Side-chain substitutions in a nanobody against a Cro/CI family regulator

The target is a Cro/CI family transcriptional regulator from Alphaproteobacteria, or possibly one domain of it.

Target sequence: MRRRNMDLRLVVGANIRALREARGVPQDELAHVAEIHPTYLSGIENGKRNISLRVLERLAAALVVSEAELVRRKNQ

Starting nanobody (VHH) sequence: ELQLVESGGGLVQAGGSLTVSCAASGRTSGIKLMGWSRQAPGKERELVAGITRRGYLLYADSVKGRFTISRDNAKNTLYLQMNSLKPEDTAMYYCAAVTYERGPSGAREFKLYWGQGTQVTVSG

This is the structural model for those sequences.
Amino acid sequence: MRRRNMDLRLVVGANIRALREARGVPQDELAHVAEIHPTYLSGIENGKRNISLRVLERLAAALVVSEAELVRRKNQ
Amino acid sequence: ELQLVESGGGLVQAGGSLTVSCAASGRTSGIKLMGWSRQAPGKERELVAGITRRGYLLYADSVKGRFTISRDNAKNTLYLQMNSLKPEDTAMYYCAAVTYERGPSGAREFKLYWGQGTQVTVSG
């Protein structure tokens, strides 16, 4: 049975990690570009942080994607 | 306000080389990352190459080993040297810059800027 409503924090964290890894960017470099602490970014990528819209905007800009891309649910 | 102007696009034969440039002017001190994205007809815009403020280089897998991104800080100019060009590299190439600087409210804000694009067409 497939889960339809995965926690959005996990969705966003997975999308950020996937984009960062596809580009070969170290986590600490993304954190530096986005002006957030590396430990905080680690928590975001693992779905452990309830981030603000402002933080979402910063990460989308740092990854050169839309905020919509970061919140997009994957079909499985 | 930051302005980005691309140049150097054109028509080139498969296997050839071309360099595109992006001149940044205006408020450049807040730039955290500059890069190149491309958009082919019927496809979504994709990040191709980037360089962070600290000098870390990134490339899409499709261009690794063929494209080289570089930056001239004295001229505020970003370059993309494209070698071994293929027809599938045909696209509009857009310069992008990510900034973190004080906005109108006085608070620091992230912004993503785009140039107008320069067309690269690879025939053959």

The site on the target is largely helical. It includes acidic Asp28, Glu29 and Glu35, basic Arg23, Arg54 and Arg58, and nonpolar Val25, Pro26, Val33, Ala34, Ala61, Ala62 and Val64. Residues are numbered sequentially along each chain, without an antibody numbering scheme.

All structures and binding outcomes here are computed predictions, and none comes from an assay. Each step alters the parent sequence, meaning the best design so far, and is compared with it.

Step 1. Val98Phe enlarges a CDR3 residue that rests against target Ala61. The modelled interface deteriorates, and the parent sequence stands. The ring reaches target Val33 and Ala62 as well as Ala61, but binder Phe110 loses target Val33 and binder Leu112 loses target Val64. The added bulk probably displaces its neighbours.

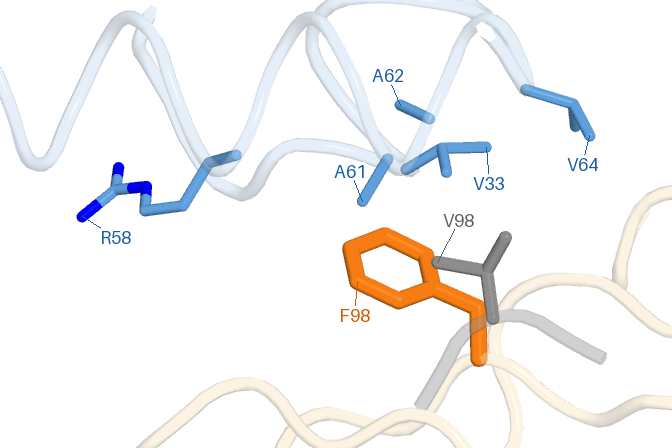
Val98Phe near target Val33, Ala61, Ala62 and Val64, with the old side chain gray, the new one orange and target residues blue. Here and below, any dashes link polar atoms that lie close in one sampled model; the text goes by what most predictions agree on, which may be fewer bonds.

Step 2. Val98Leu lengthens the same valine, beside target Ala61, by one carbon. By the model, this variant is less likely to bind, so valine stays. Leucine still touches only Ala61, while binder Leu112 and Trp114 both part from target Val64. Even modest extra volume appears to disturb the adjacent packing.

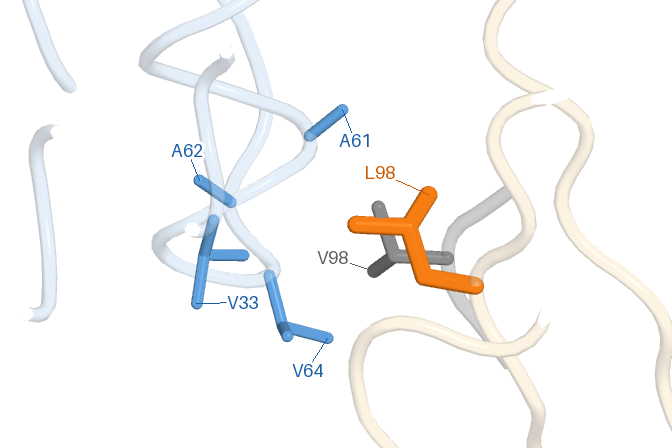
Val98Leu with target Val33, Ala61, Ala62 and Val64.

Step 3. Arg54Asn replaces a CDR2 residue that forms a salt bridge with target Glu29 and touches His32. Phe110Tyr adds a hydroxyl to a CDR3 ring lying against target Val33, Ala34, Glu35, Arg58 and Ala61. The modelled interface deteriorates, and neither is kept. Asparagine hydrogen-bonds to Glu29 and tyrosine to the Val33 backbone, but these bonds may not repay the lost salt bridge and the ring's lost packing against Val33 and Ala61.

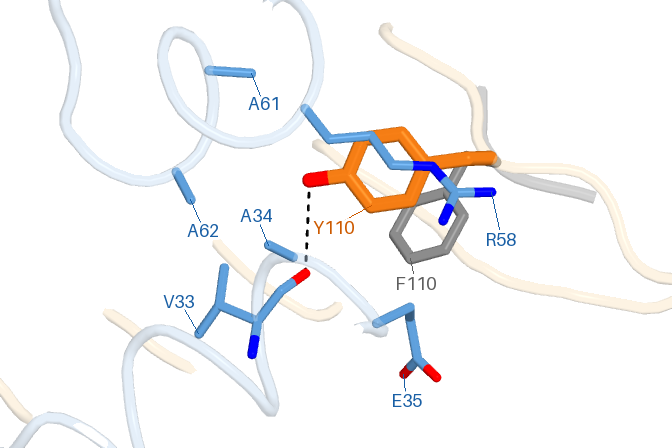
Phe110Tyr near target Val33, Ala34, Glu35 and Arg58, with the old binder laid onto the new pose.

Step 4. Tyr56Ile removes a CDR2 ring that touches target Pro26 and Glu29 and hydrogen-bonds to the Gly24 backbone, while Val98Asn makes the contact with target Ala61 polar. Binding becomes less likely in the model, and the pair is dropped. Isoleucine reaches only Glu29, and asparagine adds a hydrogen bond to the Ala61 backbone. Reduced coverage of the target loop or the cost of burying an amide could be responsible.

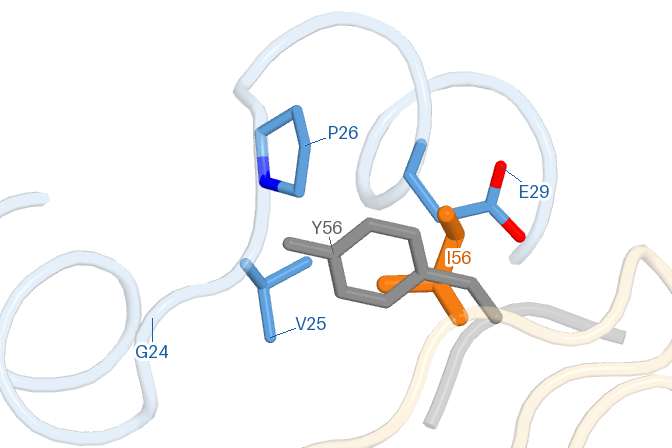
Tyr56Ile beside target Gly24, Val25, Pro26 and Glu29.

Step 5. Arg108Ile changes a CDR3 residue whose backbone hydrogen-bonds to target Arg54, and Phe110Glu puts an acid in place of the ring spanning target Val33 to Glu35, Arg58 and Ala61. The modelled interface deteriorates, leaving the parent sequence in place. The backbone bond survives, but glutamate touches only Arg58 and Ala61. Lost nonpolar packing is a plausible cause, although neither substitution is tested alone.

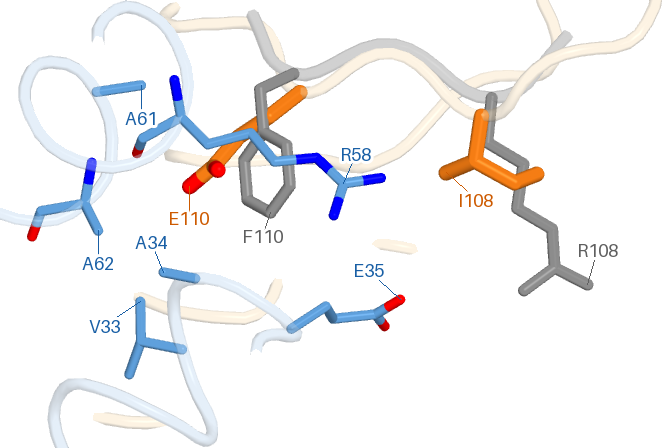
Phe110Glu and Arg108Ile with target Val33, Ala34, Glu35, Arg58 and Ala61.

Step 6. Lys32Tyr replaces a CDR1 lysine that pairs with target Glu35, touches His32 and Val33, and bonds to the His32 backbone. Phe110Asp replaces the ring between target Ala34 and Arg58. The model makes this variant far less likely to bind, and it is discarded. No reliable pose emerges, so new contacts cannot be assigned. Removing a positive charge and adding a negative one near Glu35 may be unfavorable.

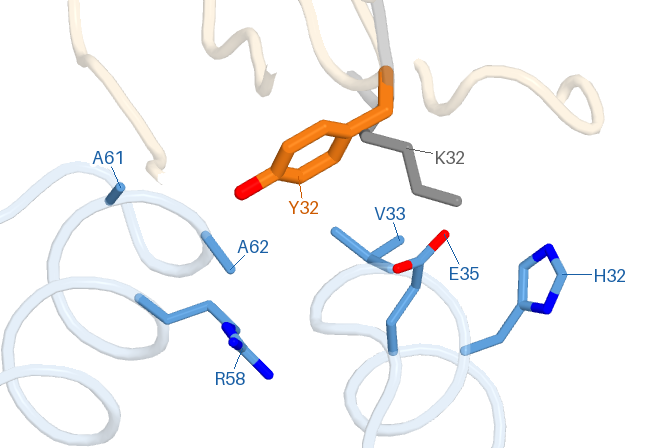
Lys32Tyr with target His32, Val33 and Glu35.

Step 7. Thr52Ser removes a methyl group from a CDR2 residue that hydrogen-bonds to target Glu29 and packs against Glu29 and Val33. Tyr100Thr shortens a CDR3 residue lying on target Glu35. The modelled interface deteriorates, and both are set aside. Serine keeps the hydrogen bond without the packing, and Thr100 only grazes Glu35. The smaller side chains probably leave the interface less well filled.

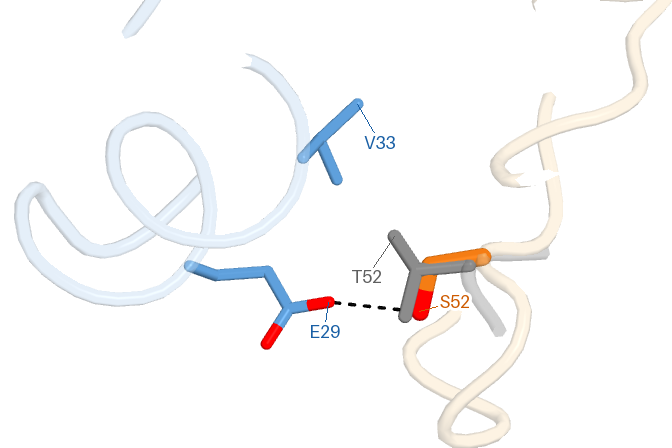
Thr52Ser beside target Glu29 and Val33.

Step 8. Tyr56Phe removes the hydroxyl from the tyrosine that bonds to the backbone of target Gly24 and touches Pro26 and Glu29. The modelled interface improves, and this becomes the parent sequence. The hydrogen bond is gone, but the ring now lies against Gly24, Val25, Pro26 and Glu29. This largely nonpolar patch seems to reward broad packing more than a single polar bond.

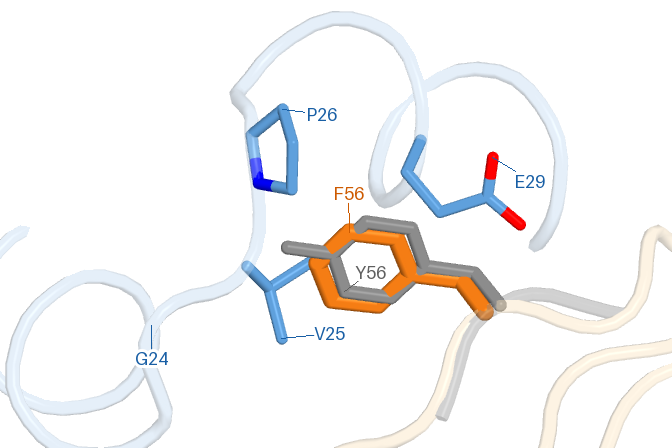
Tyr56Phe against target Gly24, Val25, Pro26 and Glu29.

Step 9. Leu112Phe places a ring where a CDR3 leucine meets target Val64. Predicted binding becomes far less likely, so leucine is retained. Phenylalanine makes only marginal contact with target Ala61, and neither it nor the binder's framework Trp114 holds Val64. The rigid ring apparently fits this spot poorly despite being hydrophobic.

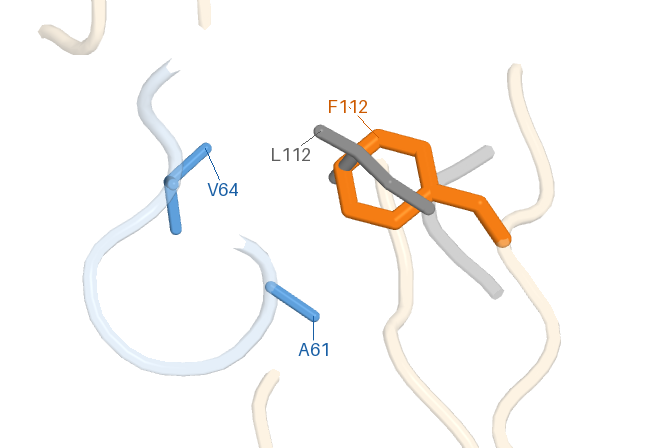
Leu112Phe near target Ala61 and Val64.

Step 10. Val98Arg puts a long, charged side chain at the contact with target Ala61. The modelled interface deteriorates sharply, and the substitution is rejected. Arginine touches Ala61 and bonds to its backbone, but binder Leu112 again loses target Val64. Crowding, as suspected in steps 1 and 2, may be compounded by placing a charge against a nonpolar surface.

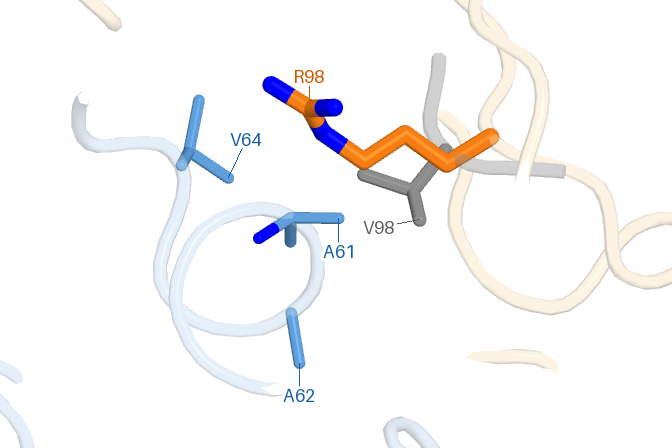
Val98Arg with target Ala61, Ala62 and Val64.

Step 11. Thr52Val exchanges the hydroxyl that bonds to target Glu29 for a methyl group, and Phe56Tyr restores tyrosine over target Gly24 to Pro26. The variant is far less likely to bind, by the model, and is not kept. It cannot be placed on the target with confidence. Since tyrosine allowed a defined pose earlier, suspicion falls on the lost threonine hydroxyl, though the two changes may act together.

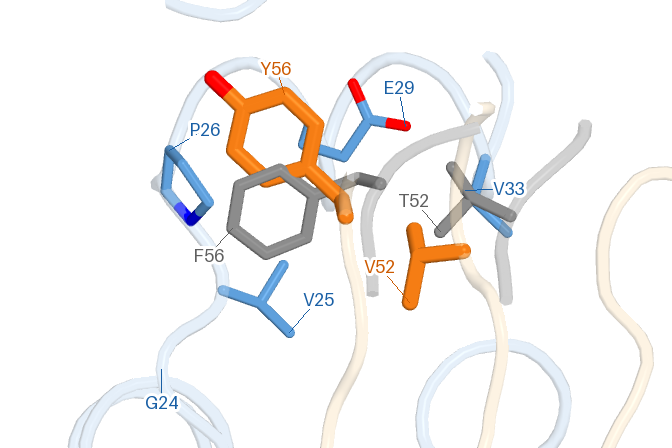
Phe56Tyr and Thr52Val with target Gly24, Pro26, Glu29 and Val33.

Step 12. Lys32Asn replaces the lysine that, in this parent sequence, touches target Val33 and forms a salt bridge with Glu35. Leu58Phe enlarges a CDR2 residue against target Arg23 and Val25. The modelled interface improves, and both are carried forward. Asparagine hydrogen-bonds to Glu35 and the Val33 backbone, while phenylalanine keeps leucine's partners. The gain could come from the two hydrogen bonds, the broader ring or both.

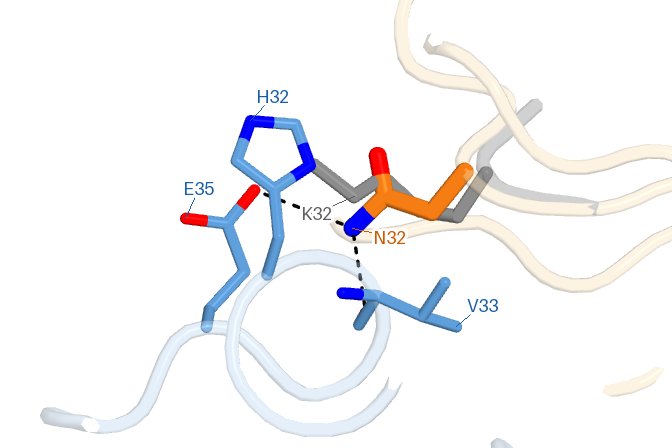
Lys32Asn beside target His32, Val33 and Glu35.

Step 13. Thr99Ser alters a CDR3 residue with no persistent target contact, and Phe110Leu replaces the ring now touching target Val33, Ala34, Glu35 and Arg58. By the model, binding is more likely, and the pair enters the parent sequence. Serine also lacks a stable contact, while leucine sits against target Ala34, Arg58 and Ala62. Binder Val98 gains Ala62, binder Arg53 meets target His32, and binder Arg54 bonds to the backbone of target Asp28. A smaller hydrophobe may let the loops settle closer, but serine could contribute indirectly.

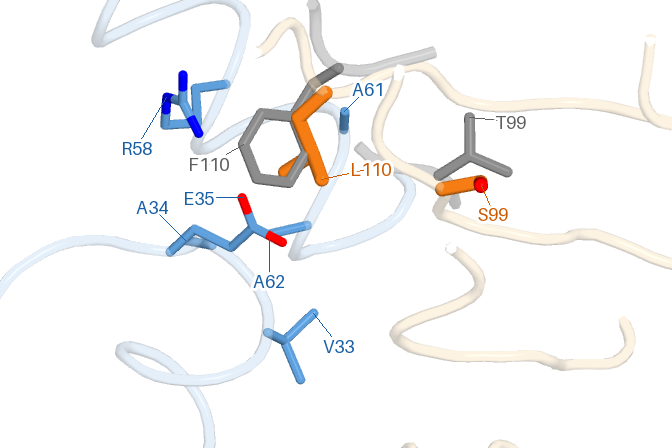
Phe110Leu and Thr99Ser with target Ala34, Arg58, Ala61 and Ala62.

Step 14. Phe58Asp puts an acid where the ring meets target Arg23 and Val25, and Tyr100Asn replaces the ring on target Glu35. The modelled interface deteriorates, so the parent sequence is unchanged. Aspartate gains a salt bridge with Arg23 and asparagine a hydrogen bond to Glu35, but binder Arg53 loses target His32 and binder Val98 loses target Ala62. The new polar bonds probably do not compensate for two aromatic surfaces.

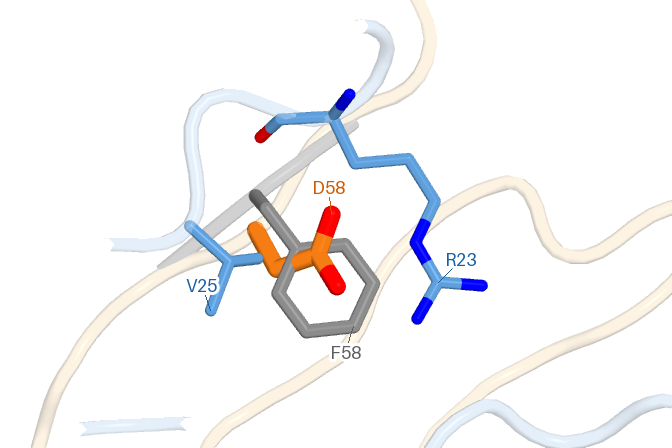
Phe58Asp beside target Arg23 and Val25.

Step 15. Thr52Arg replaces the threonine against target Glu29 and Val33, while Arg54Tyr removes the binder arginine that now pairs with target Asp28 and Glu29. A large deterioration of the modelled interface follows, and both are discarded. Arg52 forms a salt bridge with Glu29, but tyrosine finds no lasting partner, and binder Asn32 loses target Val33 and Glu35. Relocating the charge seems to disturb the fit as far as CDR1.

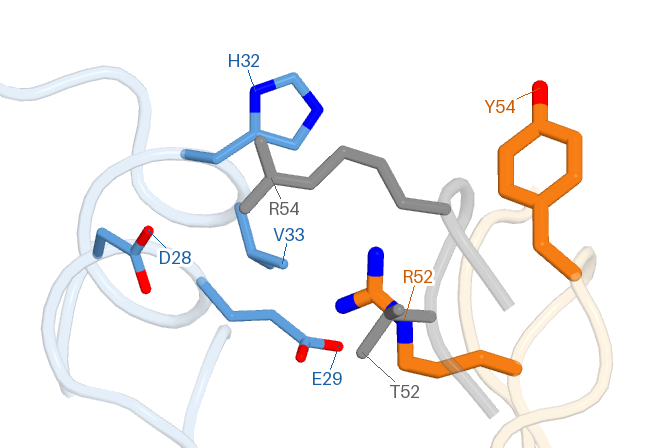
Thr52Arg and Arg54Tyr with target Asp28, Glu29, His32 and Val33.

Step 16. Thr52Asn substitutes an amide for the threonine that bonds to target Glu29 and packs against Glu29 and Val33. The model finds binding less likely, and threonine stays. Asparagine keeps the hydrogen bond and the Val33 contact but no longer packs against Glu29. Binder Arg53, Arg54 and Phe56 also lose some packing, suggesting that shape matters here alongside hydrogen bonding.

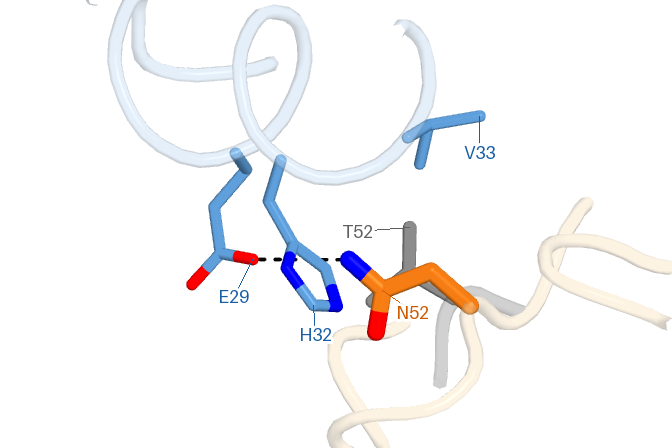
Thr52Asn near target Glu29, His32 and Val33.

The best design is the one from step 13, carrying Lys32Asn, Tyr56Phe, Leu58Phe, Thr99Ser and Phe110Leu. By the model, it is far more likely to bind than the starting nanobody, and its interface is predicted with confidence.

Final sequence: ELQLVESGGGLVQAGGSLTVSCAASGRTSGINLMGWSRQAPGKERELVAGITRRGFLFYADSVKGRFTISRDNAKNTLYLQMNSLKPEDTAMYYCAAVSYERGPSGARELKLYWGQGTQVTVSG

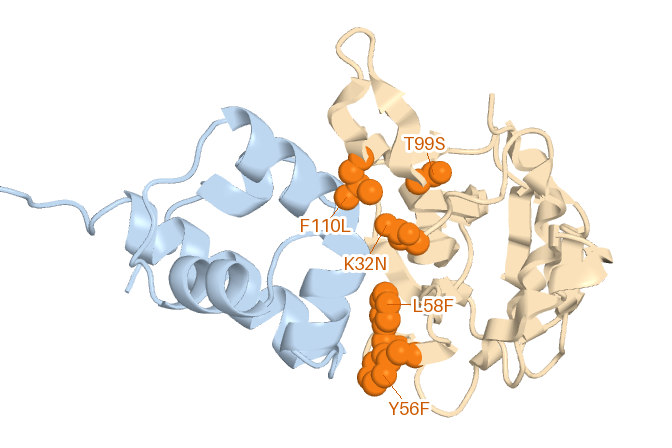
The final complex, with the target pale blue, the binder pale orange and side chains that differ from the start as orange spheres.

The predictions favor a binder that meets the target's acids with well-placed polar groups. Binder Thr52 bonds to and packs against target Glu29, binder Arg54 pairs with target Asp28 and Glu29, and binder Asn32, Tyr100 and Arg108 engage target Glu35. Over the target stretch from Arg23 to Pro26, they favor phenylalanine at binder positions 56 and 58. Across target Ala34, Ala61, Ala62 and Val64, they favor aliphatic side chains of moderate size, namely binder Val98, Leu110 and Leu112, supported by framework Leu47 and Trp114. Of the retained substitutions, only Tyr56Phe is tested alone.

The predictions argue against enlarging binder Val98, placing phenylalanine at 112 or replacing Thr52. On the less direct evidence of paired substitutions, they also disfavor acids at binder positions 58 and 110 and the removal of binder Arg54 or Tyr100. On this target, an added hydrogen bond or salt bridge seldom helps in the model when nearby packing is lost with it.